Mutating an antibody Fv against a Mucilaginibacter response regulator

Our target was a response regulator from Mucilaginibacter: MQESIFESDRFAMKKLIFIDDSPLDHFILKRILNKYNLAYEINCTANAEEVIGFLEKNRLNRALLPDVILLDIYMPEFNGWQFLEKVQRIYPNLSKPFKLYILSSSINPKDIDHAKQYNCVKSFVFKPITKEVLERLVDEEISEVK

The starting Fv, numbered sequentially along each chain, was: VH: QVQLTESGPGLVAPSQSLSITCTVSGFSLTSYGVHWVRQPPGKGLEWLVVILADGFALYNSALKSRLSISKDNSKSQVFLKMNSLQTDDTAMYYCARFGPMQYWGQGTTLTVSS VL: DIELTQSPATLSVTPGDSVSLSCRASQSVSSNLHWYQQKSHESPRLLIKYASTLESGIPSRFSGSGSGTDFTLSINSVETEDFGMYFCQQMYGEHTTFGGGTKLEIK

Predicted structure:
Amino acid sequence: MQESIFESDRFAMKKLIFIDDSPLDHFILKRILNKYNLAYEINCTANAEEVIGFLEKNRLNRALLPDVILLDIYMPEFNGWQFLEKVQRIYPNLSKPFKLYILSSSINPKDIDHAKQYNCVKSFVFKPITKEVLERLVDEEISEVK
Amino acid sequence: QVQLTESGPGLVAPSQSLSITCTVSGFSLTSYGVHWVRQPPGKGLEWLVVILADGFALYNSALKSRLSISKDNSKSQVFLKMNSLQTDDTAMYYCARFGPMQYWGQGTTLTVSS
Amino acid sequence: DIELTQSPATLSVTPGDSVSLSCRASQSVSSNLHWYQQKSHESPRLLIKYASTLESGIPSRFSGSGSGTDFTLSINSVETEDFGMYFCQQMYGEHTTFGGGTKLEIK
Repeated sequence: MQESIFESDRFAMKKLIFIDDSPLDHFILKRILNKYNLAYEINCTANAEEVIGFLEKNRLNRALLPDVILLDIYMPEFNGWQFLEKVQRIYPNLSKPFKLYILSSSINPKDIDHAKQYNCVKSFVFKPITKEVLERLVDEEISEVK
Repeated sequence: QVQLTESGPGLVAPSQSLSITCTVSGFSLTSYGVHWVRQPPGKGLEWLVVILADGFALYNSALKSRLSISKDNSKSQVFLKMNSLQTDDTAMYYCARFGPMQYWGQGTTLTVSS
Repeated sequence: DIELTQSPATLSVTPGDSVSLSCRASQSVSSNLHWYQQKSHESPRLLIKYASTLESGIPSRFSGSGSGTDFTLSINSVETEDFGMYFCQQMYGEHTTFGGGTKLEIK
């Protein structure tokens, strides 16, 4: 049967990893995605090191690799810049590139300039995450896939 | 400019119900949720409930059986109802925009007295 | 629910002193902790968001630090307009909670 090809080609789910250690933020994000039927498969985690291991293990598996990473770089005891350095080293070896968005409570110009050194970082996103923010991420992903 | 304004009955008898309204401007209720917070005279702040942008509500566990919240997105209004009022429900009632509470209303006083 | 304990309950100081106010959470709230000032007959005013980010328009003598369970609001060289109540708030859990407050008063 070929009916699943139509759904796969037209409304393929994008994979989103949300790295954040707030259960409320995880809950809100999942509700927005479900309520507005946004085309993301989401994995929420507080463990950035496990994400690094996951990316390295699956670097050749396009179906398992994420399309988008949302990163709360400001989690406690978390060196977000060292994390981005690790991602930077593995990023060229991935069979599917992703876009990484840094979540922040405010924009610090030094952090914006620093983040430009990393190929994977697309931009900053302000907290709280809103429907409008997520709709833009979906729209950009749909457009760029073409 | 973001603005929130509470309106309510002022004085209510014990065992009756509270109905108060938060009217917002400067943002859409489909983009941001709204908290309700109360403060008894001379005491601290107590969070009551939040209604999220998608309409889902998270309630203070101790008060959940007496609280209900709803909204009308087109009128930019949030409605709080609290049943079975007692004298210790006497407080200033505030609404505030979801997120860190940068924007607060000026509050409306509720007195529960016979 | 996550309990927030503020200490001291009251802090009496002379203008020009530097002070620190403590907020402790019963479990980790990451950096999802905010600080508010409330003066008599006013609504609370956001000072610090996400533990350490100064809200726009707040004087730089205010600062926040900490993560996890232990948080501090510092005021460098207290001014007369700083007297009032200070509350911490966590938004980590589904149920937001406030601390009991610290009263900053003139000695």

All structures and effects on binding were predictions, untested at the bench.

Once VH F56->L and VL S30->Y were made, the predicted interaction was badly undermined. In the starting design, our first template, VH F56 lay against target F27 and R31, while VL S30 hydrogen-bonded to target D21 and touched P76. The variant had no reliable pose, so neither mutation could be singled out, and both were dropped.

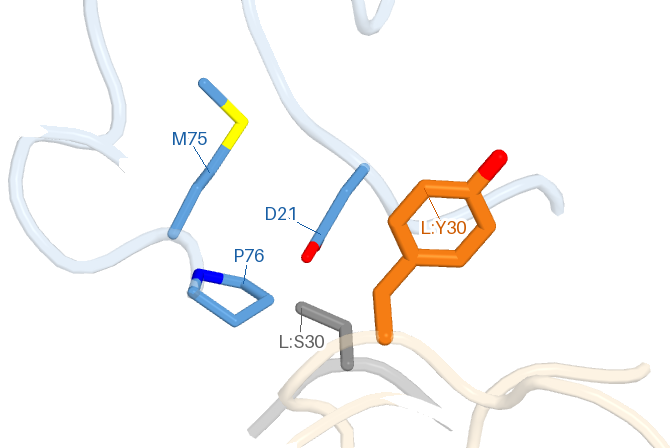
VL S30->Y is shown near target D21, M75 and P76, with the old side chain gray, the new one orange and target residues blue. These views use one predicted model apiece and draw its polar contacts as dashes; only those that persist from model to model count as bonds in the text.

Against the template, VH G99->S with VL Y92->W was predicted to make a far poorer binder. VH G99 had only grazed target P128, but VL Y92 had rested on target D21, S22 and P23 and hydrogen-bonded to the backbone of D21. The new complex was too uncertain to read, and the template stayed.

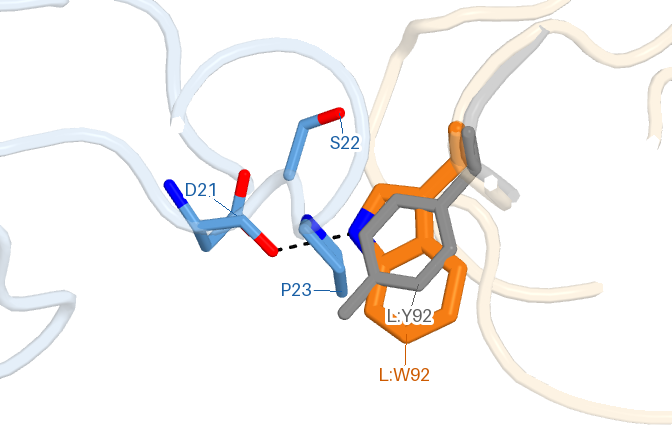
VL Y92->W is shown beside target D21, S22 and P23.

Next came VL Y92->L alone, and the predicted call was sharply reduced binding. No trustworthy placement emerged, and leucine was not kept. Both leucine and tryptophan lack tyrosine's hydroxyl, so the bond to target D21 may have mattered, as may the shape of the ring.

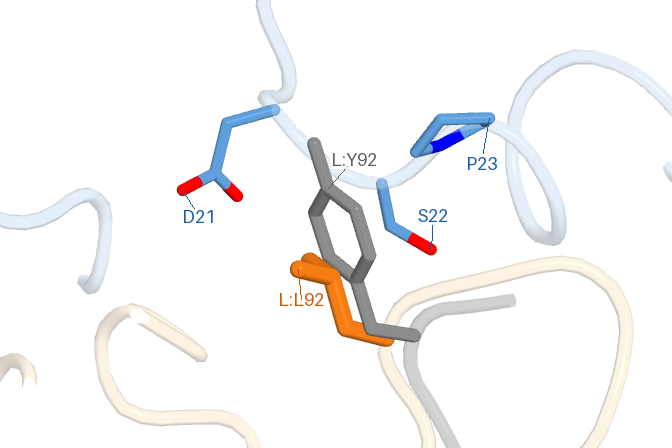
VL Y92->L appears with target D21, S22 and P23.

In the modeled complex, VH F56->M with VL S31->L was a strongly affinity-reducing change, and it was discarded. Methionine removed the ring beside target F27 and R31, and leucine removed a serine that had hydrogen-bonded to the backbone of target Y74. With no dependable structure, the cause remained open.

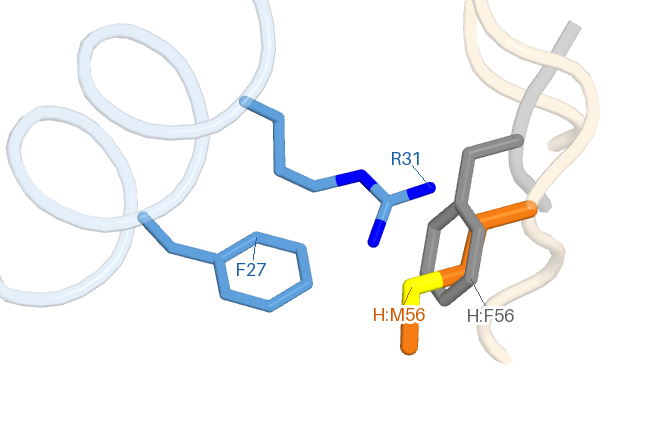
VH F56->M is drawn with target F27 and R31.

The short version for VL S30->K was that much worse binding was expected. You might have thought lysine would pair with target D21, but no convincing pose was found. The short serine, which stayed, perhaps reached that aspartate in a space unsuited to a long side chain.

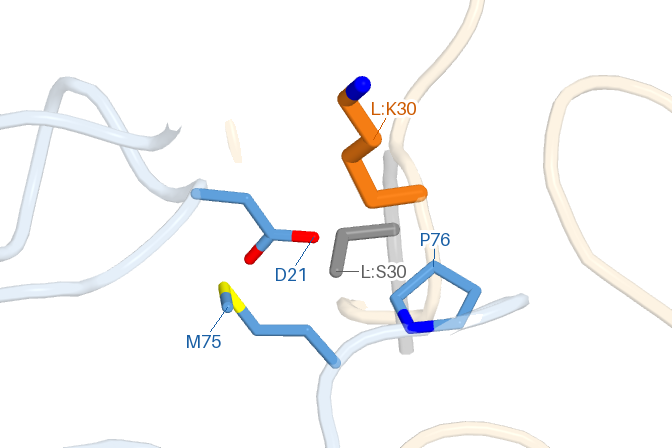
VL S30->K appears beside target D21, M75 and P76.

With VH D54->S, the Fv was predicted to bind far less readily. The aspartate had formed a salt bridge with target R31 and leaned on K35. The variant's contacts could not be settled, but losing a negative charge beside two basic residues was a plausible cost. The template kept its aspartate.

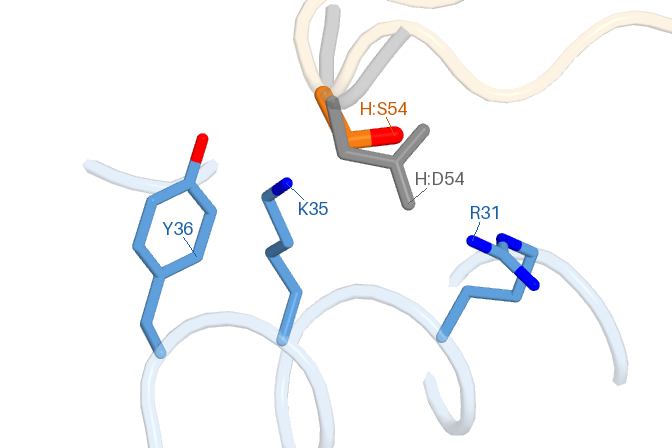
VH D54->S, laid onto the earlier design's pose, is shown with target R31, K35 and Y36.

Once VH F56->Y and VL S31->Y were made, the computed interaction was strengthened, and this variant became the template. VH Y56 preserved the aromatic contact with target F27 and R31. VL Y31 traded serine's hydrogen bond for packing across target Y74, M75 and P76. That broader contact might have helped, but neither mutation was tried alone, so the credit belonged to the pair.

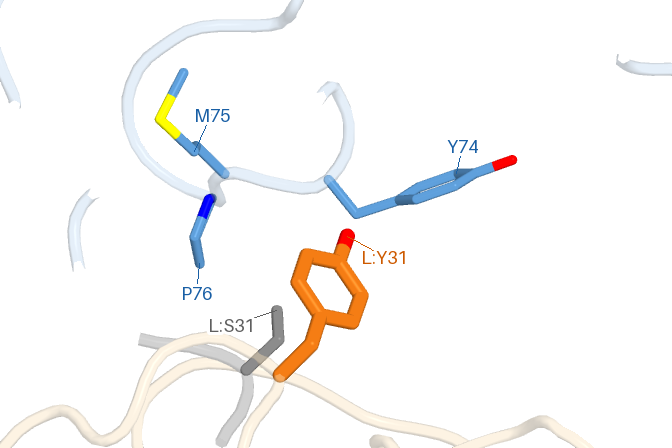
VL S31->Y is drawn with target Y74, M75 and P76.

Against this new template, VL S30->Y was predicted to leave a much poorer binder, and it was rejected. It replaced the serine that bonded to target D21 and yielded no credible pose. Since lysine had fared similarly, the position seemed to need something small.

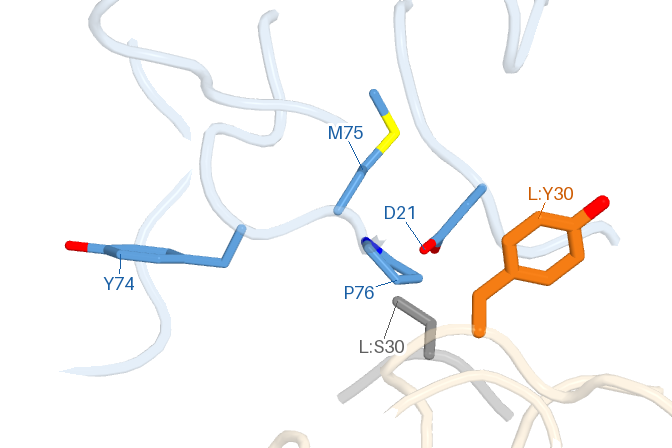
VL S30->Y is shown among target D21, Y74, M75 and P76.

For VH Y56->S with VL Y50->V, the prediction was reduced binding. VH S56 scarcely reached target F27 and R31, and VL V50 only brushed target S105, where tyrosine had covered S105 and K127. Other contacts shifted too: VH D54 lost its packing on target R31 but gained a backbone hydrogen bond to K35, and VL E94 settled against target F27. Such gains apparently did not offset the losses, and both tyrosines stayed.

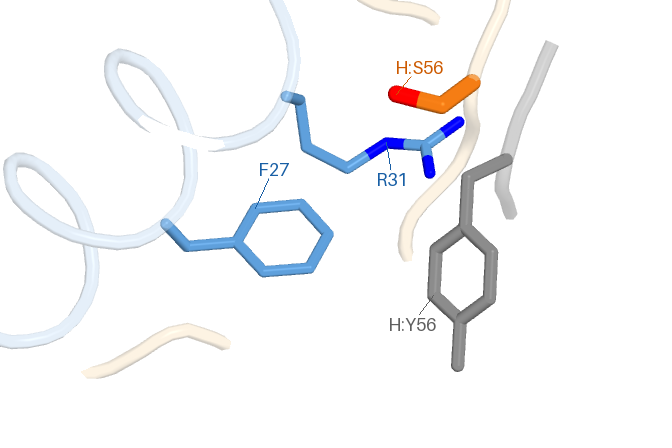
VH Y56->S appears next to target F27 and R31.

In the modeled complex, VH S31->D with VL M91->N was roughly affinity-neutral, and the template was retained. VH D31 exchanged a hydrogen bond to target E132 for a close approach of like charges, while VL N91, like methionine, only skimmed target S22 and L24. The contacts did not explain why the repulsion carried no evident cost.

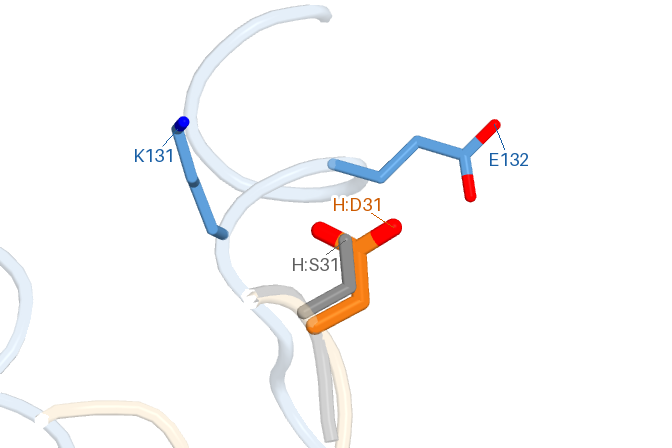
VH S31->D is shown with target K131 and E132.

In short, VL Y92->L with VL E94->L likely meant far worse binding, and neither was carried forward. VL E94 had made only glancing contact with target L24 and F27, whereas VL Y92 had engaged the stretch from D21 to L24. The variant could not be placed reliably. Losing that tyrosine had already been enough for a large drop in the starting design, so we learned little about VL E94.

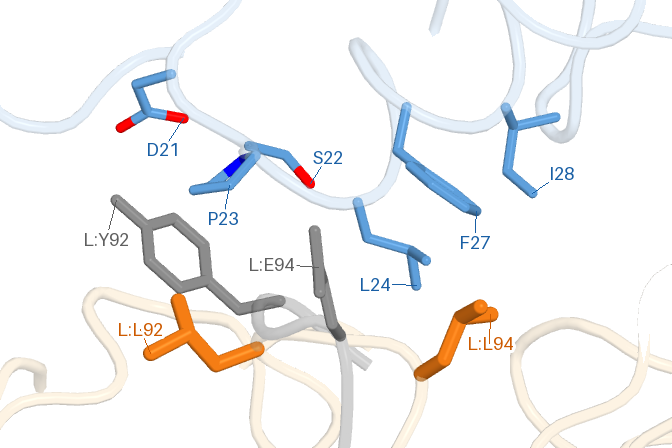
VL Y92->L and VL E94->L are drawn with target D21, S22, P23, L24, F27 and I28.

With VL Y31->W, the Fv was expected to bind much less readily. Tyrosine's fit along target Y74, M75 and P76 gave way to an unresolved pose. The larger indole may have been too bulky for this loop, and tyrosine remained.

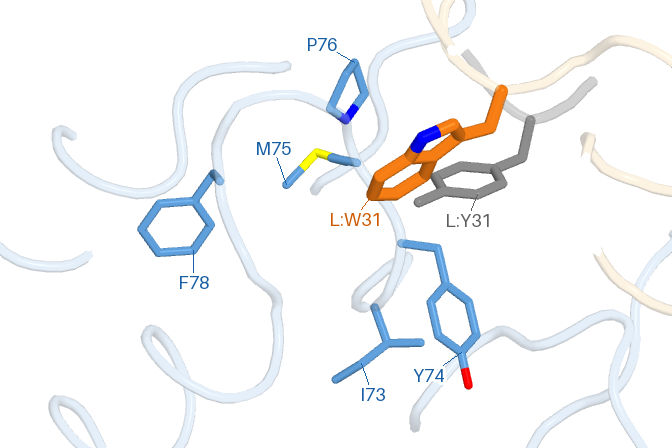
VL Y31->W appears among target I73, Y74, M75, P76 and F78.

Once VH S31->F and VH F98->L were made, the predicted interaction was severely weakened. VH S31 had hydrogen-bonded to target E132, and VH F98 had pressed against target I28. No clear complex formed in the model, either change could have been responsible, and both were set aside.

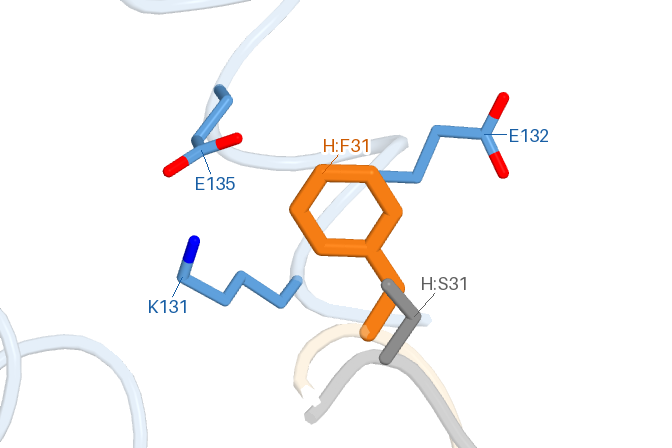
VH S31->F is shown near target K131, E132 and E135.

Against the template, VH S31->A with VL T53->P was predicted to give a poorer binder. VH A31 still touched target E132 but lost the hydrogen bond, and VL P53 lost threonine's bond to target S105. VL K49 picked up contact with target S106, which seemingly could not make up for the missing hydroxyls. The template stood.

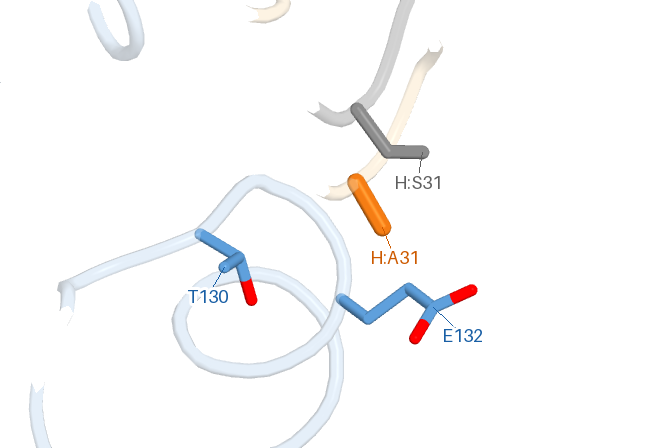
VH S31->A is drawn beside target T130 and E132.

For VL N32->Y, the predicted call was greatly enhanced binding, and it became the template. Asparagine had hardly reached target S22 and D25. Tyrosine lay against target D21 and S22 and hydrogen-bonded to D20, D21, D72 and K127. Its neighbor VL Y31 gained bonds to target D72 and K127 while leaving M75, and VL Y92 lost its bond to the backbone of target D21. The longer side chain probably delivered a hydroxyl into a charged cluster beyond asparagine's reach.

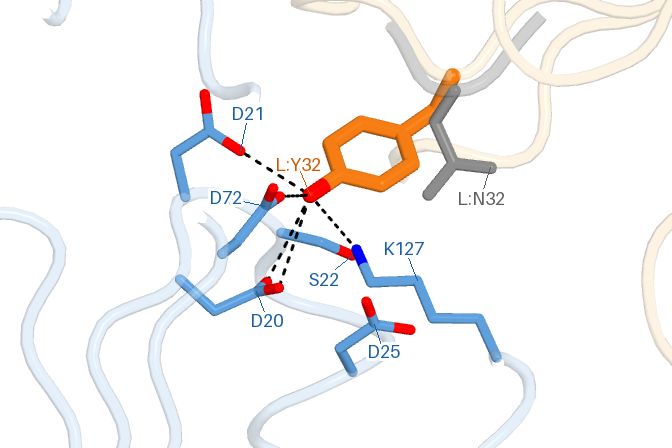
VL N32->Y is shown with target D20, D21, S22, D25, D72 and K127.

That variant was the best overall, carrying VH F56->Y, VL S31->Y and VL N32->Y, with a confidently modeled interface and far better predicted binding than the start. Its sequence was: VH: QVQLTESGPGLVAPSQSLSITCTVSGFSLTSYGVHWVRQPPGKGLEWLVVILADGYALYNSALKSRLSISKDNSKSQVFLKMNSLQTDDTAMYYCARFGPMQYWGQGTTLTVSS VL: DIELTQSPATLSVTPGDSVSLSCRASQSVSYYLHWYQQKSHESPRLLIKYASTLESGIPSRFSGSGSGTDFTLSINSVETEDFGMYFCQQMYGEHTTFGGGTKLEIK

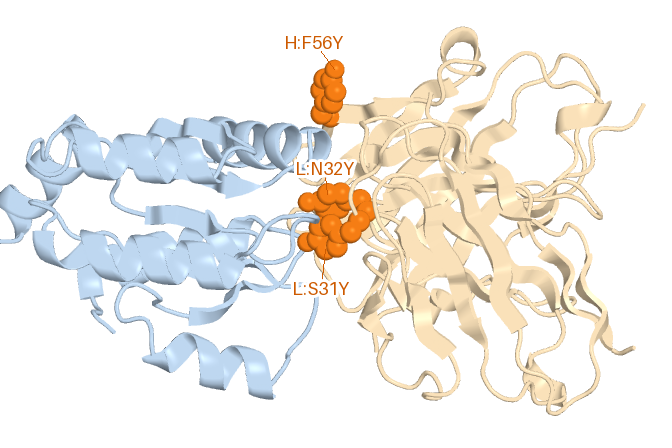
The whole final complex is shown with the target pale blue, the binder pale orange and side chains that differ from the start as orange spheres.

So what did this target want? Most clearly, the predictions favored VL Y32, whose hydroxyl could both donate and accept hydrogen bonds among target D20, D21, D72 and K127. Around it they favored VL Y31 along the target loop from D72 to P76, a small polar VL S30 at target D21, and VL Y92 against target P23. On the target helix, they favored acidic VH D54 facing R31 and K35, and probably a ring at VH position 56 over F27 and R31.

Paired mutations gave weaker support for keeping the rings of VH F98 and VL Y50 and the hydroxyls of VH S31 and VL T53. The changes to avoid, on these predictions, were bulk at VL position 30, tryptophan at VL position 31, replacement of VL Y92 and loss of the charge on VH D54.